# Reshaping a nanobody against a STAS domain protein

The target is a STAS domain-containing protein from Rhodobacterales.

Target sequence: MTATDDTTLLEVPPKLKSAEAQPLHEMLADRRGRPVALDFAAVTQLGTQCLQVLAAAHQTWQAEGTPFEIRNMSDEIRDGLLPCGLQPAQIGAKEAQHDA

Starting nanobody, numbered sequentially along the chain: QVQLVESGGGSVQAGGSLRLSCAASGSTSSIYAMAWFRQAPGKGREGVAVIFSSPYYGDAVKGRFTISQDNAKNTLYLQMNSLKPEDTAMYYCAALSDERRLLYLWDDEGYDYWGQGTQVTVSS

Predicted starting complex, target first:
């Protein structure tokens, strides 16, 4: 299930390192119950702690039936998920081609 | 549009305190977050404290600085205690009004509106 047209697409900064994990978590918690769409077009680095925050948020949104998606994730970032034991779908990212 | 005007800067000896104020006017209902940034001579602008739904602080100021708001007066504050010479800088108030940039809380590029700054000088 994809976010609707009126869901704000949140721009993600290039580097999501460990220091960004707590603010990221609180920003997502404040939007709980609302659709979330994250634009990864600029992302070049995704740290493990931020990845864990995103995975936990995706699980919460899925359990509550609310859309949570990551758009524009690069192949490099996708490939980096495998060593962490995660598939892109587990954090709301789709394969390179869109599928609603 | 939003206008921001800082005040409360000045000179103080190490260990002292200052309280900065930032008066916001204009379309303030569109503001999602506010922050204090600072810039020492020859250095880049760095985030000091941010307030969204909760306050956040840079590591250098945790436990010494407190950010707060008075929504009735559209005023942002920075209470600075236990000041150190390293805190010497121009301090800027900033407002984030673009919801798309909510994840840029610590990056000056996320903030649409800026005051002219107020100087804080801490002598040893």

All structures and binding effects here are computed estimates that only experiments could confirm.

## CDR3 and CDR2 against the target's loop and helix

Let's talk about valine in place of Leu102 and tryptophan in place of Tyr104, both in the binder's CDR3. Leu102 grazes target Leu10 and Arg31, while Tyr104 lies along target Glu11 to Pro13 and hydrogen-bonds to the Val12 backbone. The pair is predicted to help binding, and this mutant becomes the running best.

Val102 settles against target Leu10 and Met27. Trp104 extends its reach to target Pro14 and hydrogen-bonds to the Glu11 backbone instead. Closer packing probably explains the gain, though neither substitution can be credited alone.

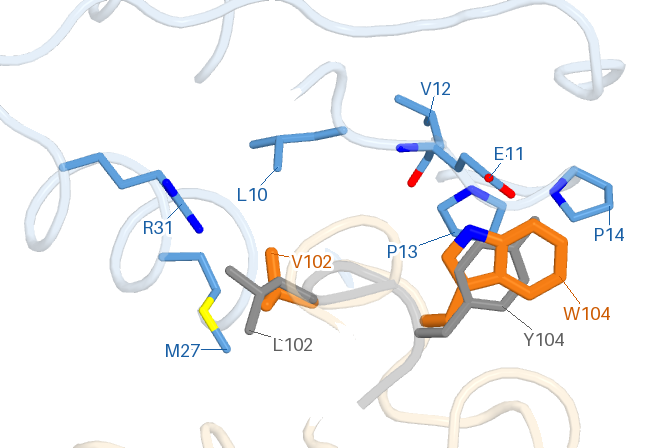
Tryptophan in place of Tyr104 and valine in place of Leu102 (old side chains gray, new orange), with target Leu10 to Pro14, Met27 and Arg31 in blue. Here and below, any dashes link polar atoms that lie close in one sampled model; a bond that most other predictions lack is treated as absent in the text.

Next come lysine in place of Ser54, which hydrogen-bonds to target Glu26, and tryptophan in place of Arg100, whose backbone pairs with that of target Glu11. With both, the nanobody is likely a far poorer binder than the running best. No reliable bound arrangement emerges, so contacts cannot tell us why.

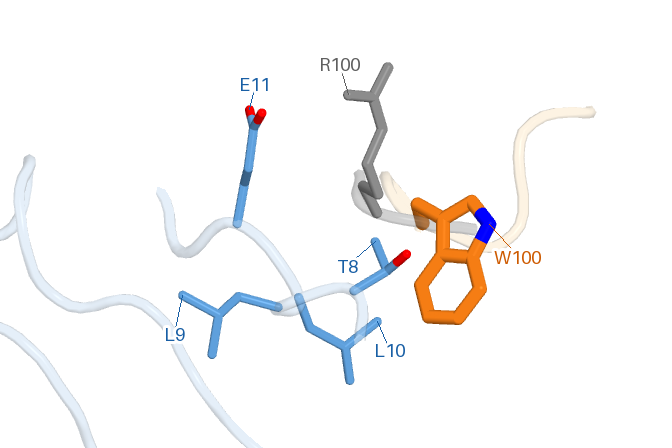
Tryptophan in place of Arg100, beside target Thr8 to Glu11.

Now take leucine in place of Phe52, which rests on target Glu26 and Met27, with proline in place of Val102, which touches target Leu10 and Met27. This mutant will presumably bind far more weakly than the running best. Pro102 keeps valine's partners, but Leu52 loses target Met27, and binder Glu99 lets go of target Thr8 and Arg31. The missing aromatic ring or a proline-constrained CDR3 could be responsible.

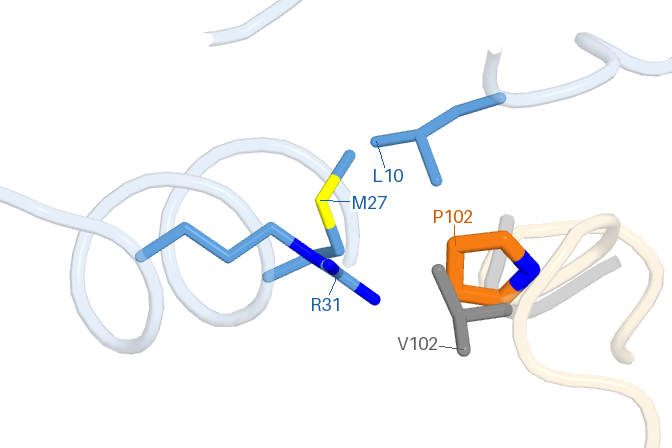
Proline in place of Val102, near target Leu10, Met27 and Arg31.

On the matter of asparagine in place of Arg100, the backbone partner of target Glu11, predicted binding suffers. That backbone bond survives, but neighboring Glu99 loses its hydrogen bond to target Thr8. Arginine may help indirectly, by positioning this stretch of CDR3.

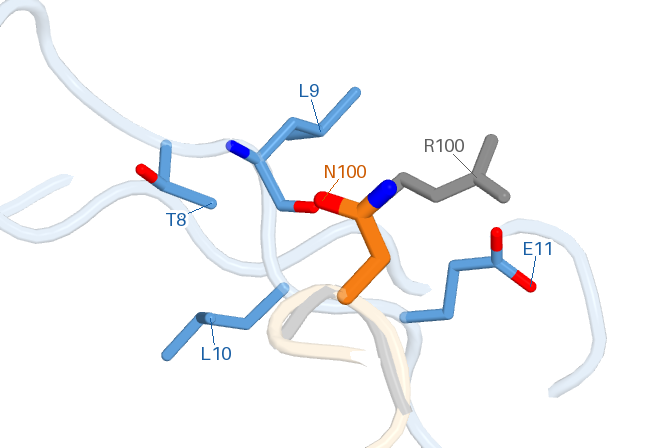
Asparagine in place of Arg100, beside target Thr8 to Glu11.

## Along the CDR3 contact strip

Let's talk about asparagine in place of Glu99 with valine in place of Trp104. Glu99 hydrogen-bonds to target Thr8 and forms a salt bridge with target Arg31, while Trp104 covers target Glu11 to Pro14. The combination is predicted to hurt binding badly. No dependable complex is modelled, perhaps because a charge pair and a broad packing surface disappear together.

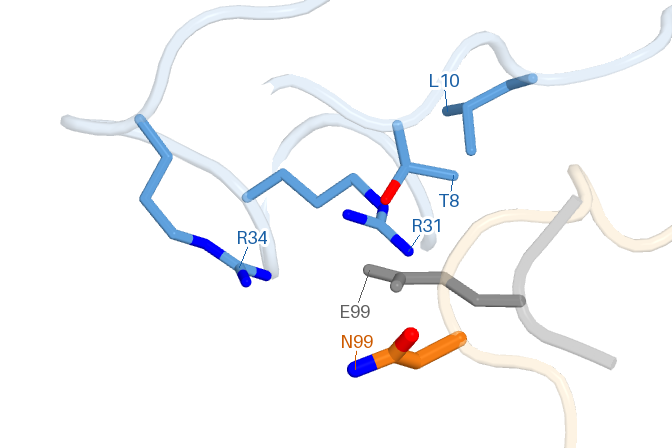
Asparagine in place of Glu99, overlaid on the earlier design's pose, near target Thr8, Arg31 and Arg34.

Isoleucine in place of Trp104 replaces the ring system spanning target Glu11 to Pro14: likely a poorer binder than the running best. Ile104 reaches only target Glu11 and makes no hydrogen bond, and binder Arg101, Val102 and Leu105 also lose packing. Hydrophobicity alone seems insufficient here.

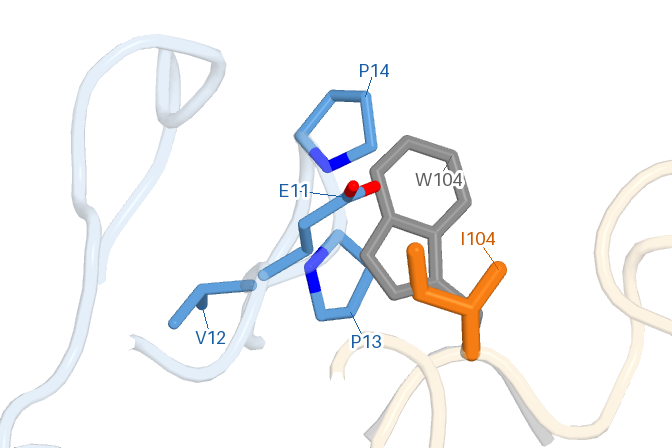
Isoleucine in place of Trp104, by target Glu11 to Pro14.

The mutant with valine in place of Leu103, which sits against target Leu24 and Met27, will presumably bind on par with the running best. Val103 meets target Pro13 instead, and binder Leu105 loses target Met27. The new nonpolar contact may offset those lost. Leu103 is retained.

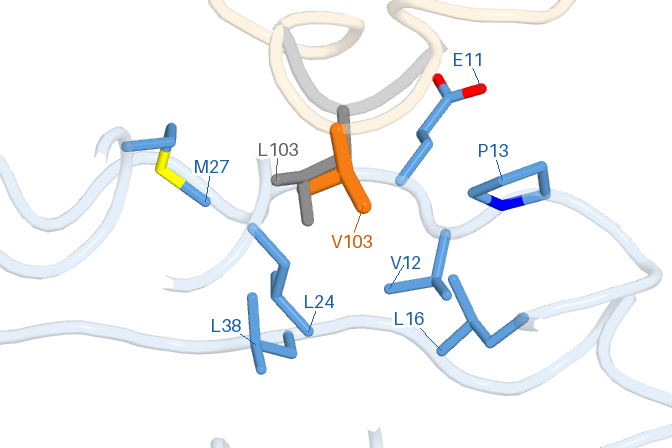
Valine in place of Leu103, among target Pro13, Leu24 and Met27.

On the matter of valine in place of Trp104 by itself, again replacing the cover over target Glu11 to Pro14, computed binding suffers. Val104 touches only target Pro13, and binder Val102 loses its packing, although binder Glu99 gains a salt bridge to target Arg34. As with isoleucine, a small branched side chain apparently cannot match a broad ring that also donates a hydrogen bond.

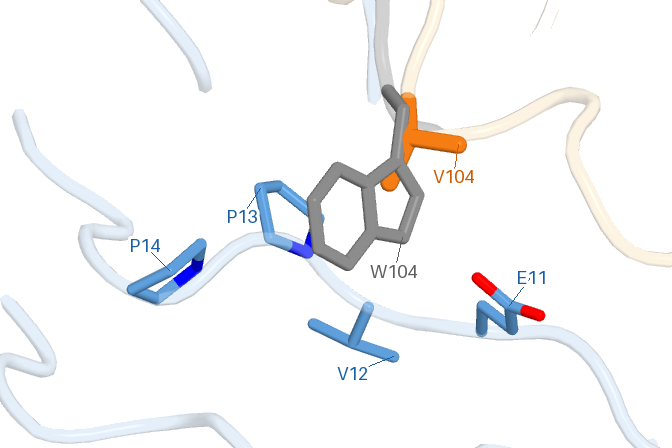
Valine in place of Trp104, by target Glu11 to Pro14.

Let's talk about tyrosine in place of Arg100 and threonine in place of Leu103. Arg100 bonds through its backbone to target Glu11, and Leu103 contacts target Leu24 and Met27. The pair is expected to hurt binding severely. Without a trustworthy bound structure, the cause stays open.

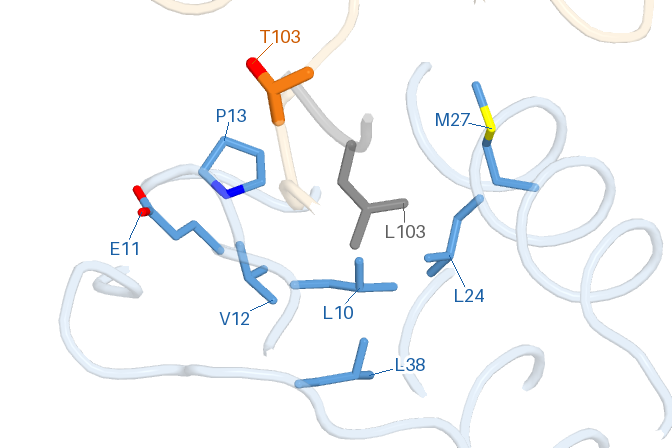
Threonine in place of Leu103, overlaid on the earlier design's pose, among target Val12, Leu24 and Met27.

Phenylalanine in place of Val102 enlarges the side chain facing target Leu10 and Met27: likely a much poorer binder than the running best. Phe102 keeps both partners and adds target Arg31. In CDR2, however, Phe52 and Ser54 lose contacts with target Glu26, and Tyr56 loses target Gln22. The extra bulk may push CDR2 away from the helix, so a local gain can carry a distant cost.

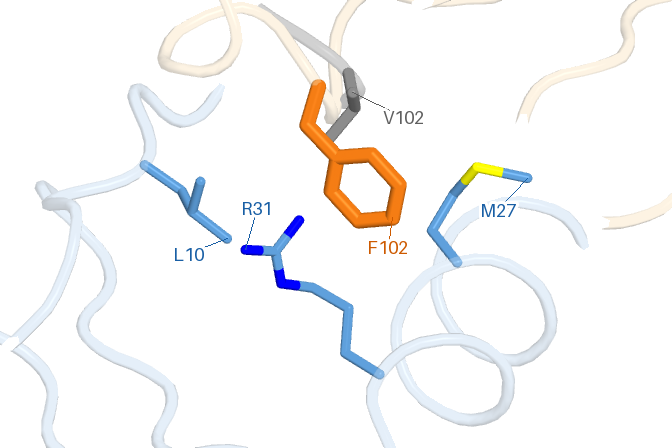
Phenylalanine in place of Val102, near target Leu10, Met27 and Arg31.

## Around the target's acidic residues

Consider tryptophan in place of Phe52, which leans on target Glu26 and Met27, with glycine in place of Ser54, a hydrogen-bond partner of that same glutamate. This mutant will presumably bind far more weakly than the running best. Trp52 adds contact with target Asp30, but Gly54 makes no lasting contact. The lost hydrogen bonds are a plausible cause, though the larger ring may contribute.

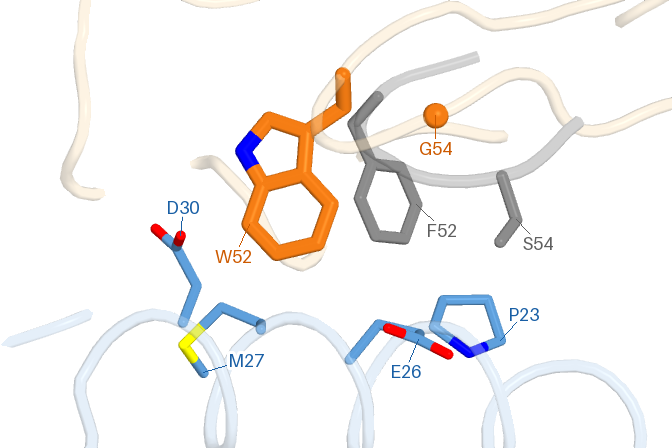
Tryptophan in place of Phe52 and glycine in place of Ser54, facing target Glu26, Met27 and Asp30.

The next mutant has aspartate in place of Arg101, which forms a salt bridge with target Glu11, and isoleucine in place of Leu103, which touches target Leu24 and Met27. Predicted binding suffers greatly, and no convincing complex appears. Repulsion between Asp101 and target Glu11 is a reasonable guess, but the charge reversal is not tested alone.

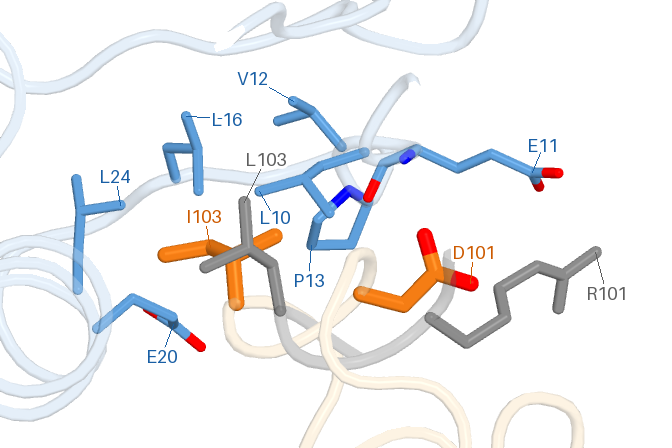
Aspartate in place of Arg101 and isoleucine in place of Leu103, overlaid on the earlier design's pose, near target Glu11, Pro13 and Leu24.

Let's talk about phenylalanine in place of Tyr56, which lies on target Gln22 and Pro23 and hydrogen-bonds to target Glu26. It leaves predicted binding about the same, and Tyr56 stays. Phe56 packs against all these residues without the hydrogen bond, suggesting that this hydroxyl is dispensable.

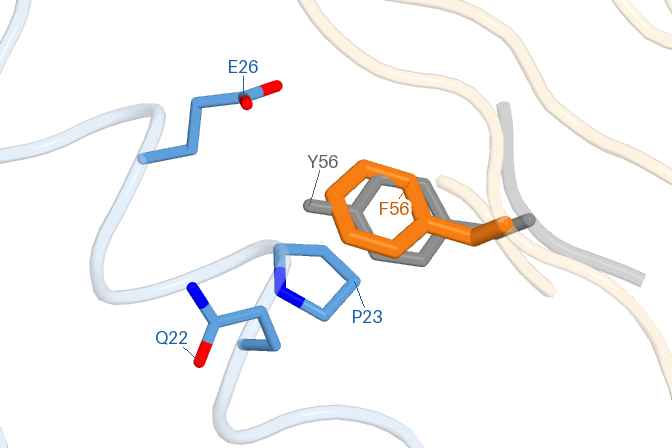
Phenylalanine in place of Tyr56, against target Gln22, Pro23 and Glu26.

Tyrosine in place of Phe52 adds a hydroxyl to the ring resting on target Glu26 and Met27: likely a better binder than the running best. Tyr52 keeps those partners and also touches and hydrogen-bonds to target Asp30. This apparently outweighs losing the hydrogen bond from binder Glu99 to target Thr8 and the contact of binder Val102 with target Leu10. The mutant becomes the running best.

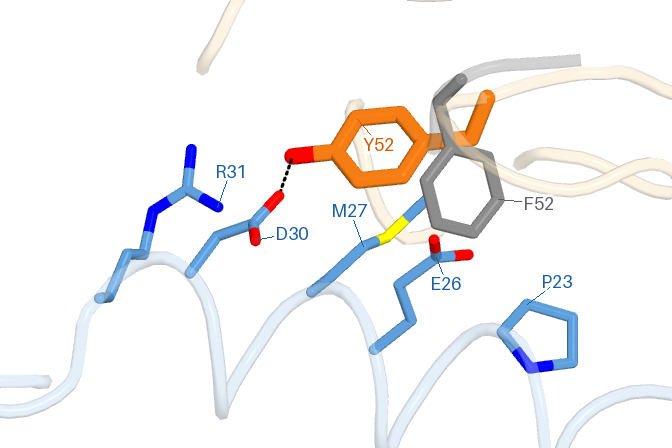
Tyrosine in place of Phe52, facing target Glu26, Met27 and Asp30.

Now take aspartate in place of Tyr52 and glutamate in place of Tyr56, whose rings lie on the helix and hydrogen-bond to target Asp30 and Glu26, respectively. This mutant will presumably bind far more weakly than the running best. Both new carboxylates sit near target Glu26, so repulsion probably compounds the loss of aromatic packing.

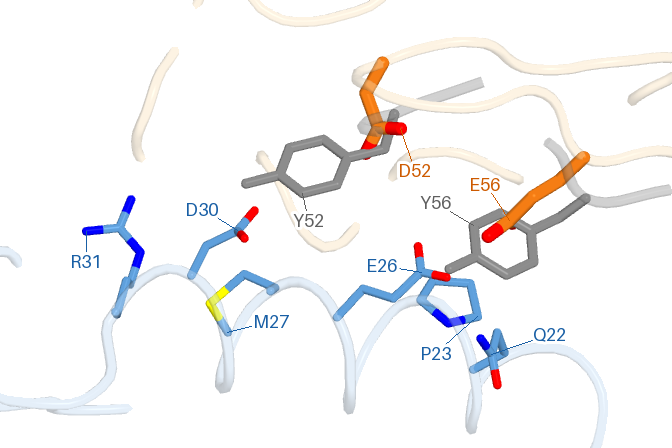
Aspartate in place of Tyr52 and glutamate in place of Tyr56, near target Pro23, Glu26 and Asp30.

On the matter of glutamine in place of Tyr52, which engages target Glu26, Met27 and Asp30, modelled binding suffers. Gln52 only brushes the helix, and binder Leu105 loses target Met27. A flexible polar side chain seems a poor stand-in for the ring.

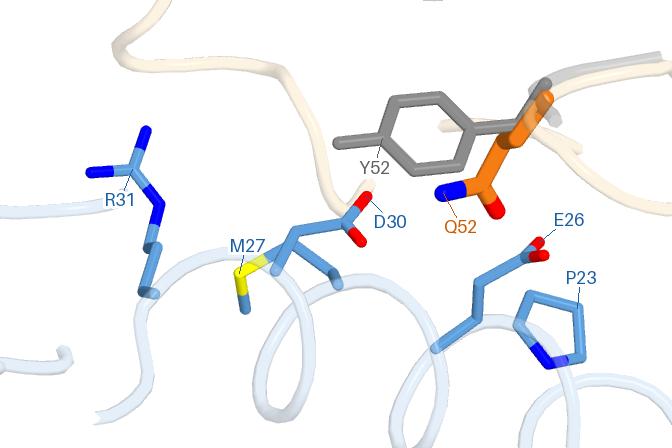
Glutamine in place of Tyr52, near target Pro23, Glu26 and Met27.

Let's talk about tryptophan in place of Tyr52, the hydrogen-bond partner of target Asp30, with glutamine in place of Leu103, which meets target Leu24 and Met27. Together they are predicted to hurt binding sharply, and no reliable placement is found. Losing the hydroxyl or putting an amide on a nonpolar patch could each contribute.

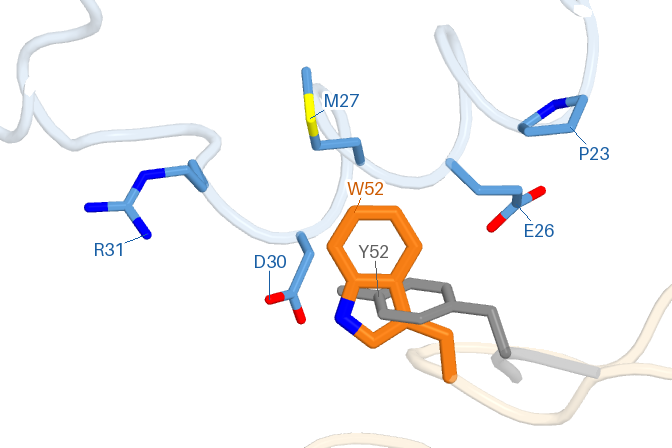
Tryptophan in place of Tyr52, near target Glu26, Met27 and Asp30.

## The whole interface

The best design overall carries tyrosine in place of Phe52, valine in place of Leu102 and tryptophan in place of Tyr104. It is predicted to bind far better than the starting nanobody, with moderate confidence in the modelled interface.

Final sequence: QVQLVESGGGSVQAGGSLRLSCAASGSTSSIYAMAWFRQAPGKGREGVAVIYSSPYYGDAVKGRFTISQDNAKNTLYLQMNSLKPEDTAMYYCAALSDERRVLWLWDDEGYDYWGQGTQVTVSS

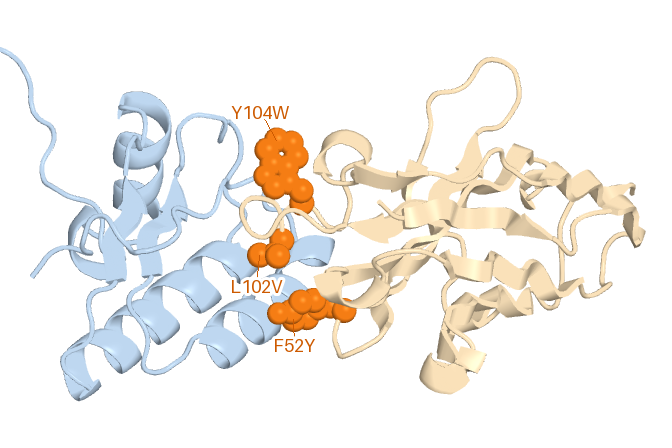
The final complex, with the target pale blue, the binder pale orange and the substituted Tyr52, Val102 and Trp104 side chains as orange spheres.

Along the target's loop, the predictions favor tryptophan at binder position 104, covering target Glu11 to Pro14 and bonding to the backbone. Near target Met27, they favor compact valine at binder position 102 and a nonpolar leucine or valine at 103. They also support keeping binder Arg100 and, less directly, the salt bridges from binder Glu99 and Arg101 to target Arg31 and Glu11.

On the helix, the predictions favor tyrosine at binder position 52, reaching target Asp30, either tyrosine or phenylalanine at 56, and probably a hydrogen-bonding serine at 54. They argue against small branched residues at 104, a bulky ring at 102 and glutamine at 52. On the evidence of paired substitutions, they also discourage acidic side chains facing target Glu11 or Glu26.